Interviewer: The surface this nanobody covers on YtrA, an HTH-type transcriptional repressor from Bacillota, is a mostly helical patch of hydrophobic residues bordered by charged ones.

The target's sequence is: MQLKDQIKCAIATGRLRPGEQLPTVRQLAVELRINPNTVSRVYSELEREGLLATRQGKGSFVQEKNVVSPALPVLEKLIDDLLVRALELGFSIDQVMDILQKKVKEAEPIGPEKGKRE

The starting nanobody, numbered sequentially along its chain, is: QVKLEESGGGLVQAGGSLRLSCAASGRTFGLSGMGWFRQTPGKERELVAAISRSGIFTHYADSVKGRFTISRDNAKSTVYLQMNSLKPEDTAVYYCAANDSETRRPYWGPGTQVTVSS

Here is the predicted structure of the unmutated complex.
Amino acid sequence: MQLKDQIKCAIATGRLRPGEQLPTVRQLAVELRINPNTVSRVYSELEREGLLATRQGKGSFVQEKNVVSPALPVLEKLIDDLLVRALELGFSIDQVMDILQKKVKEAEPIGPEKGKRE
Amino acid sequence: QVKLEESGGGLVQAGGSLRLSCAASGRTFGLSGMGWFRQTPGKERELVAAISRSGIFTHYADSVKGRFTISRDNAKSTVYLQMNSLKPEDTAVYYCAANDSETRRPYWGPGTQVTVSS
């Protein structure tokens, strides 16, 4: 699903940070011109998957990072495998880091510079 | 109190690219989601793409998914539509739209013509 994948990607890339508040269901539905029931279902699915948490009267939030527990070894293994595979393909660690930096920049919020707010 | 003005429309050959801009002026702090719609003669206006206030979340019509990219520059109060791999069926008047964050009332631009020839 388009919205669900966008939220998951934003969390994974850090564009949405642990503890950050998402727009309300109604607010996001209006902004994206989609059915509020679609937004509600996506938020509920992500809560069930442990990525979002609802705080009564306050809305939906990105789950706090102390959920690092069982997933961190999996992530570390994936990174190790990436590095091994990249080296086997003939890429240096510096090349891998450059590619990663470019991908992280592509995932940042719209706007070329972080410090232009205010 | 808010005015939307589109630019960047024109004539382009099939397979080509075009970038639309929509500049918002006036009390733009009160705007929330922004988007692009299009209309051909005799048909209802249809959503093309929408983007959340933060720029993090987007939604695309199935007919343009993968070919069009919506983005926004909040410092310039401007939203963009990058249109790649254009097809004759993309020919339409393209309208910029925005919502008032408090009333949810829509604002529309006057529209810009995009014509895609074979």

How do they meet?

Designer: Every structure and outcome here is computed, with no binder made or tested. The binder's CDR2 lays Phe57 against the target's Leu3, Ile7, Leu16, Pro23, Leu28 and Leu32. Nearby, the backbone of binder Arg53 hydrogen-bonds to target Glu31, while framework residues Phe37 and Leu47 flank target Arg33. Each trial is compared with the reference, the best design so far.

Interviewer: Would you expect G33H with R53E to destabilise the complex?

Designer: Yes, it is likely destabilised. Gly33 in CDR1 only grazes the target's Glu31, the residue Arg53 bonds to. The variant has no reliable pose, so its contacts are unknown. Histidine may crowd the spot, or the new glutamate may repel Glu31.

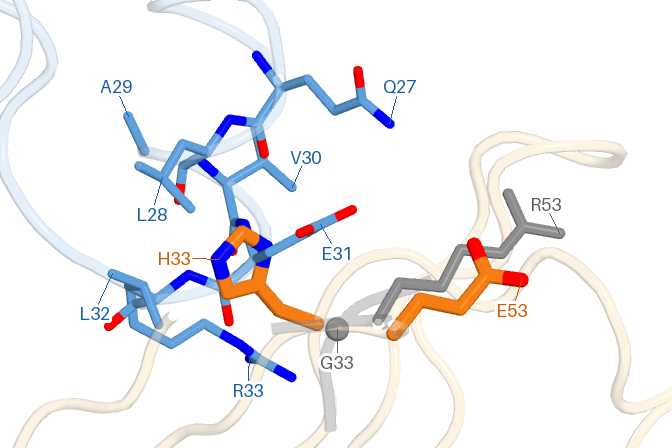
G33H and R53E overlaid on the earlier pose near target Glu31, with old side chains gray, new ones orange and target residues blue. The close-ups each come from a single predicted structure, whose polar contacts are dashed; a bond that most other predictions lack is treated as absent in the text.

Interviewer: Is binding enhanced by I56T with R104F?

Designer: No, predicted binding is diminished. Ile56 in CDR2 rests on the target's Leu16, and Arg104 in CDR3 touches its Val30, close to the like-charged Arg26. The variant cannot be placed with confidence. Any relief of repulsion is apparently outweighed, perhaps because threonine offers less hydrophobic surface.

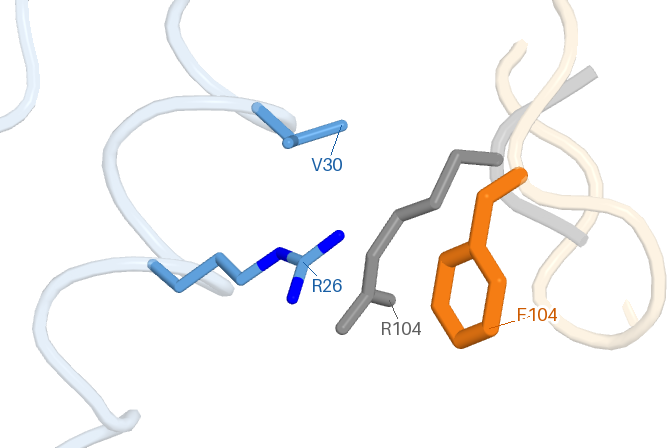
R104F overlaid on the earlier pose beside target Arg26 and Val30.

Interviewer: I'm curious whether G33Y with M34D holds the target more firmly than the reference does.

Designer: No, less firmly, by prediction. Both CDR1 positions initially brush the target's Glu31, and no dependable pose emerges afterwards. Tyrosine adds bulk, and aspartate puts charge where a side chain usually points into the nanobody's core, so either could be responsible.

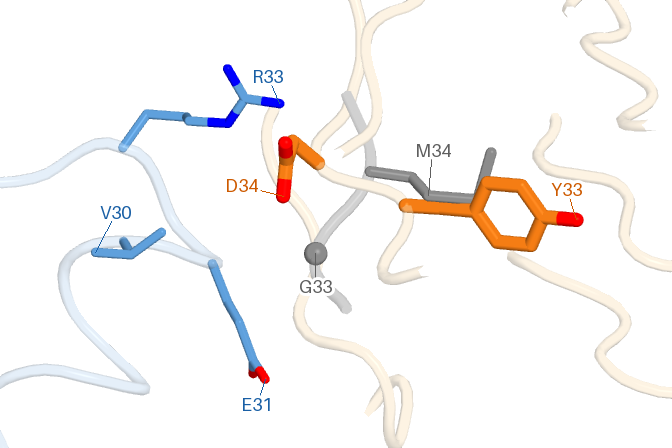
M34D and G33Y overlaid on the earlier pose near target Val30, Glu31 and Arg33.

Interviewer: What verdict would you give G55K with P106E?

Designer: Very favourable; predicted binding rises sharply. In CDR3, Pro106 has no stable contact, whereas Glu106 forms a salt bridge with the target's Arg33. In CDR2, Gly55 skims the target's Arg15, whereas Lys55 reaches its terminal Glu118. The binder's hydrogen bonds from Arg53 to Glu31 and from Asn99 to Arg33 disappear. Charge pairing plausibly explains the gain, though the swaps cannot be separated. Both enter the reference.

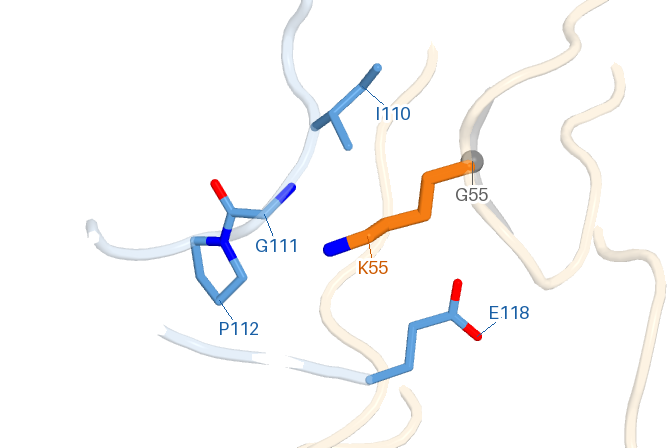
G55K with target Ile110, Gly111, Pro112 and Glu118.

Interviewer: Would I51L with S52D destabilise the complex?

Designer: Yes, the predicted loss is large. These CDR2 residues lightly touch the target's Glu31 and Leu32, with Ser52 also near Leu28. The variant finds no convincing pose. A short acidic side chain may sit poorly there, or leucine may reshape the loop.

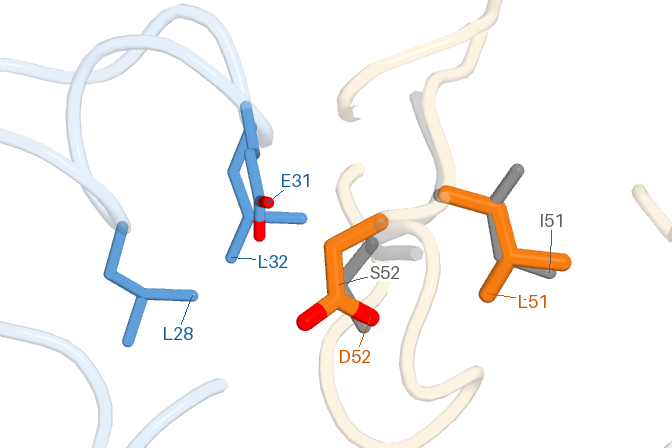
S52D and I51L overlaid on the earlier pose beside target Leu28, Glu31 and Leu32.

Interviewer: Does S32Q with F57Y enhance binding?

Designer: No, it is expected to be greatly diminished. Ser32 in CDR1 lies against the target's Glu31, and Phe57 nestles in the hydrophobic patch. The new placement is uncertain. Tyrosine's hydroxyl may be costly to bury among leucines, but the longer glutamine could also interfere.

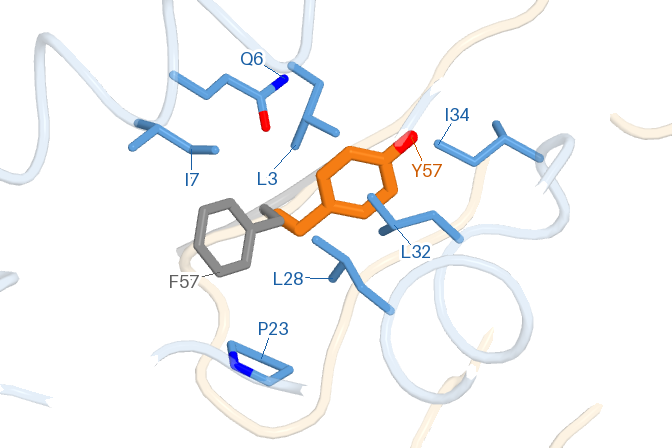
F57Y overlaid on the earlier pose among target Leu3, Ile7, Leu28, Leu32 and their neighbours.

Interviewer: Is the target held more firmly with G33H and F57Y?

Designer: No, far less firmly in the model, and without a trustworthy pose. Histidine replaces the glycine beside the target's Glu31, and tyrosine replaces the ring in the hydrophobic patch. Each has already appeared in a losing pair, so neither can be singled out.

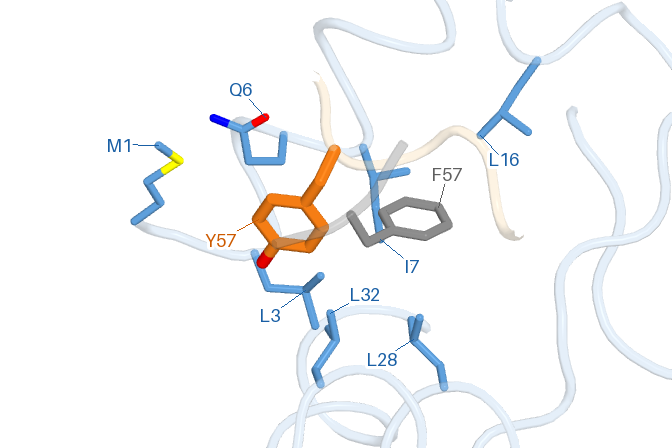
F57Y with target Leu3, Ile7, Leu16, Leu28 and Leu32.

Interviewer: What is your verdict on S52E alone?

Designer: Unfavourable; computed binding goes down. Where serine hardly reaches the target's Leu28, Glu31 and Leu32, glutamate presses against them, bringing its charge close to Glu31. The binder regains Arg53's backbone bond, but its Asn99 stops leaning on the target's Val30. In this reference, repulsion and that loss may outweigh the closer fit.

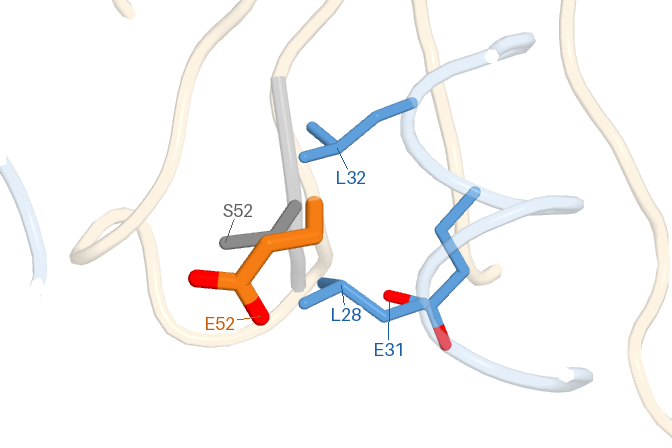
S52E beside target Leu28, Glu31 and Leu32.

Interviewer: Would you expect S32G with K55G to destabilise the complex?

Designer: No, it is likely stabilised. Gly32 has only slight contact with the target's Glu31, where serine sat against it, and restoring Gly55 trades Glu118 for a faint touch on Arg15. The binder's Arg53 recovers its backbone bond to Glu31, perhaps because the glycines let the loops settle. Lys55 is evidently dispensable here. The new reference is the starting design plus S32G and P106E.

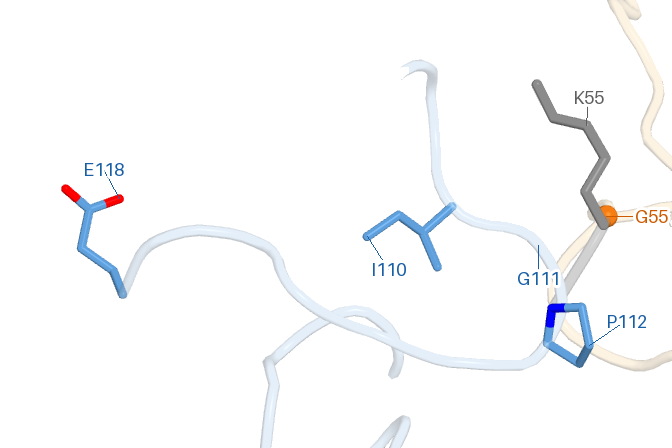
K55G with target Ile110, Gly111, Pro112 and Glu118.

Interviewer: Is binding enhanced by N99D?

Designer: No, the prediction is essentially unaltered. Asn99 in CDR3 lies against the target's Val30 and hydrogen-bonds to its backbone. Aspartate, whose side chain cannot donate that bond, merely grazes Val30 and Glu31. Those contacts seem to contribute little, and the reference keeps asparagine.

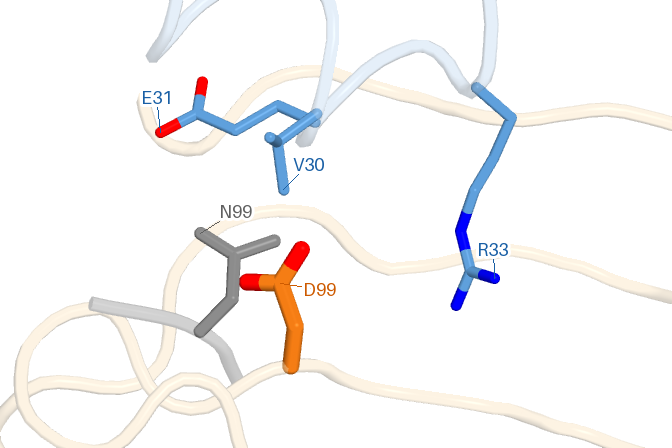
N99D near target Val30, Glu31 and Arg33.

Interviewer: I'd like to know whether F57V with A98D leaves the target bound more firmly.

Designer: No, much less firmly, as modelled. Valine keeps the target's Leu3, Leu28 and Leu32 but loses the Gln6 and Ile7 that Phe57 reaches. Position 98 in CDR3 only skims the target's Arg33, as alanine or aspartate. The binder's Asn99 moves from Val30 to Arg33, and its Glu102 gains a hydrogen bond to Gln27. An underfilled hydrophobic patch is a plausible cause, though Asp98 may contribute.

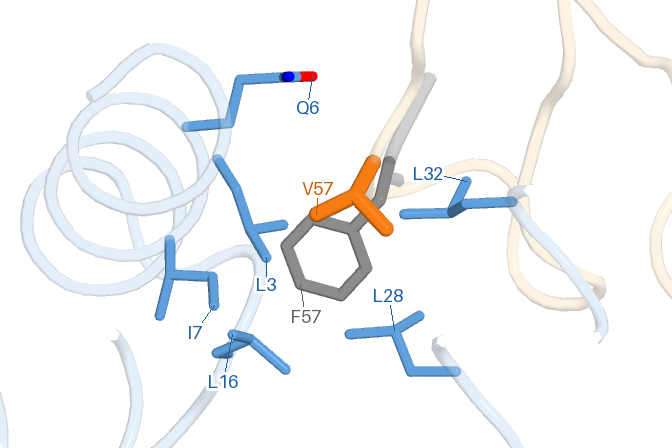
F57V among target Leu3, Gln6, Ile7, Leu16, Leu28 and Leu32.

Interviewer: How would you judge G32S with I56F?

Designer: Unfavourable; predicted binding drops. Ser32 restores closer contact with the target's Glu31, and Phe56 adds Ala10 to the Arg15 and Leu16 that isoleucine touches. The binder's Asn99 loses its bond to Val30's backbone, but N99D suggests that costs little. The contacts don't explain this decline.

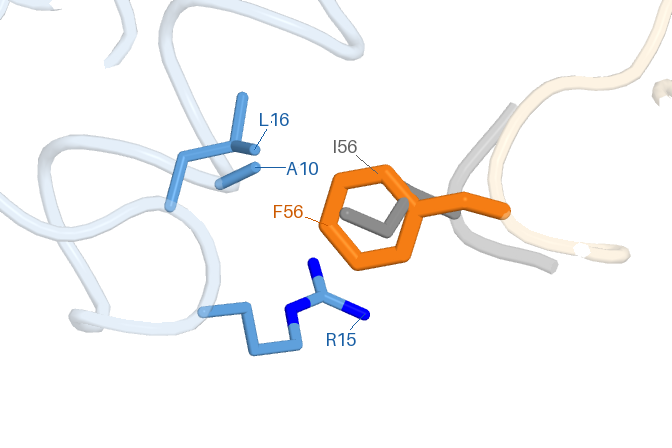
I56F beside target Ala10, Arg15 and Leu16.

Interviewer: Would S52E destabilise the complex in the present reference?

Designer: No, it is likely stabilised. Glutamate again turns serine's faint contacts into close ones with the target's Leu28, Glu31 and Leu32, despite the like charge. This time the binder's Arg53 also settles against Glu31, while its Ile56 leaves Leu16. Arg53's positive charge may offset the repulsion. The earlier S52E trial had Ser32 and Lys55, so the swap's value appears to depend on those surroundings. Glu52 joins the reference.

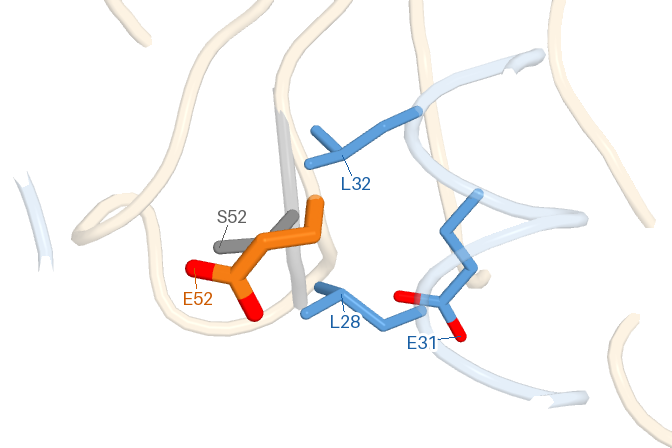
S52E with target Leu28, Glu31 and Leu32.

Interviewer: Does E52G with N99G enhance binding?

Designer: No, computed binding is severely diminished, with no well-defined pose. Glycine removes Glu52's side chain from against the target's Leu28, Glu31 and Leu32, while Asn99 has only marginal contact with Val30 and Arg33 to lose. A gap at 52 could be the cause, as could loops loosened by glycine.

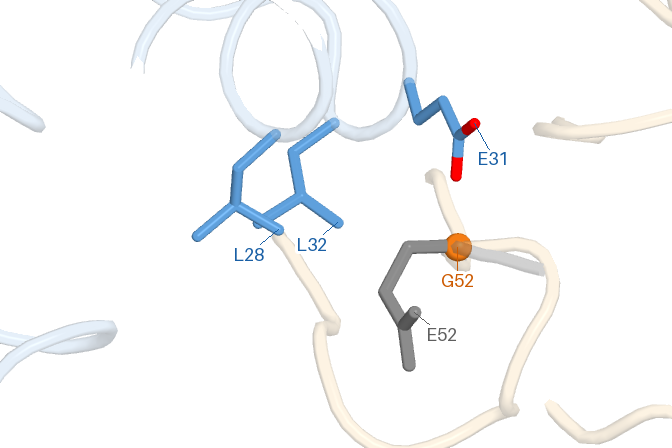
E52G overlaid on the earlier pose beside target Leu28, Glu31 and Leu32.

Interviewer: Does F57L alone leave the target held more firmly?

Designer: No, far less firmly, according to the prediction. Phe57 covers the target's Leu3, Gln6, Ile7, Leu28 and Leu32. With leucine the pose shifts, and the residue just brushes Leu75 and Leu78. The binder's Arg53 no longer rests on Glu31, nor its Lys65 on Gln2. This single swap suggests that hydrophobicity is insufficient and the ring's size and shape anchor the binder.

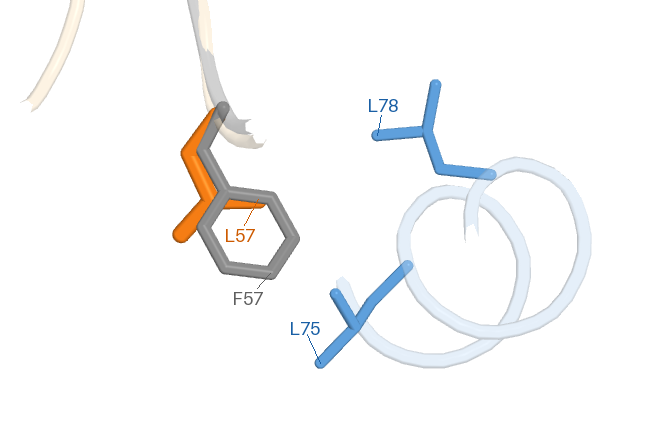
F57L near target Leu75 and Leu78, with the old binder overlaid on the new pose.

Interviewer: What verdict does I56L with F57Y get?

Designer: Very unfavourable; expected binding falls steeply. Ile56 lies along the target's Arg15, next to the Phe57 anchor, and the variant has no credible placement. Every trial containing Tyr57 fares badly, consistent with an unwelcome hydroxyl, although tyrosine never appears alone.

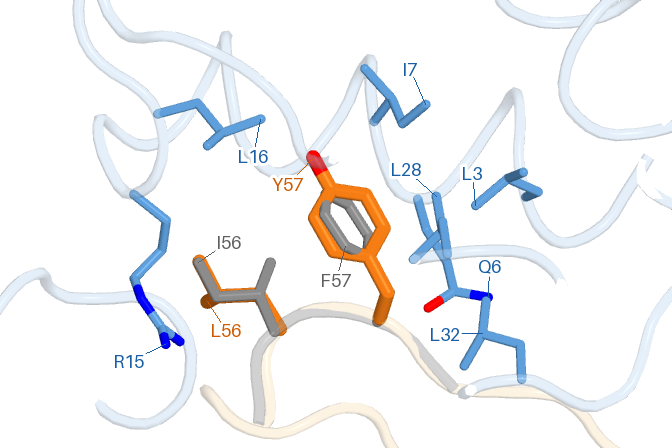
F57Y and I56L overlaid on the earlier pose near target Leu3, Ile7, Arg15, Leu28 and Leu32.

Interviewer: Would you expect A50I with R53V to destabilise the complex?

Designer: Yes, it is likely much destabilised, and its pose is unresolved. Ala50 in CDR2 fits against the target's Leu32, where isoleucine may be too bulky. Arg53 now adds a salt bridge to its backbone bond with the target's Glu31. Valine cannot supply that charge, which may leave the binder's Glu52 facing Glu31 uncompensated.

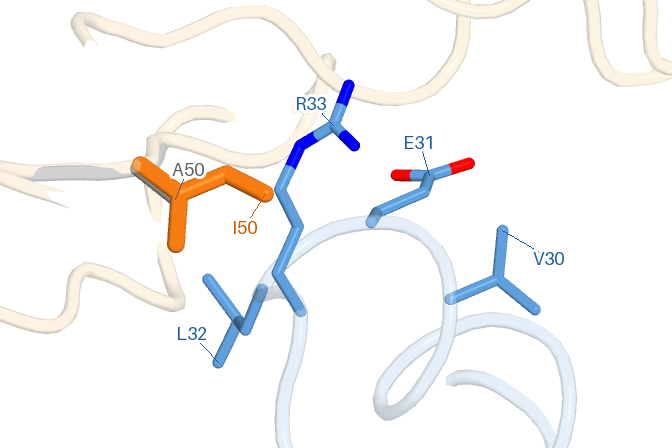
A50I overlaid on the earlier pose beside target Val30, Glu31, Leu32 and Arg33.

Interviewer: Which design comes out best overall?

Designer: The one carrying S32G, S52E and P106E, predicted to bind far better than the start, with a confidently modelled interface.

Its sequence is: QVKLEESGGGLVQAGGSLRLSCAASGRTFGLGGMGWFRQTPGKERELVAAIERSGIFTHYADSVKGRFTISRDNAKSTVYLQMNSLKPEDTAVYYCAANDSETRREYWGPGTQVTVSS

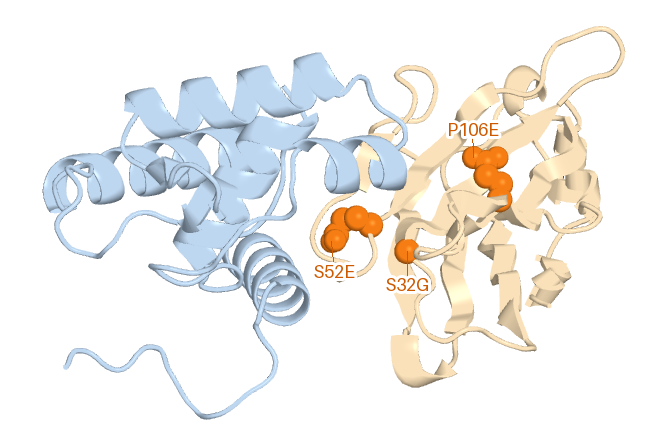
The whole final complex, target pale blue and binder pale orange, with side chains that differ from the start as orange spheres.

Interviewer: So what does this target want from a binder?

Designer: The predictions favour phenylalanine at binder position 57, filling the patch around the target's Leu3, Ile7, Leu28 and Leu32. Around it, the binder's Thr58 and Tyr60 hydrogen-bond to Gln6 and Gln2, His59 meets Ile34, and a small Ala50 sits against Leu32, though none of these is varied alone.

At the charged rim, they favour an acidic residue at binder position 106 for the target's Arg33, flanked by the binder's Phe37 and Leu47, and a basic one at 53 for the target's Glu31. Glutamate at 52 helps in the design with glycines at 32 and 55, but hurts with serine and lysine there.

They argue most clearly against leucine at 57. With less certainty, because the swaps come paired, they also discourage valine or tyrosine there, bulk at 33 or 50, replacing Ile56, and removing Arg53's positive charge.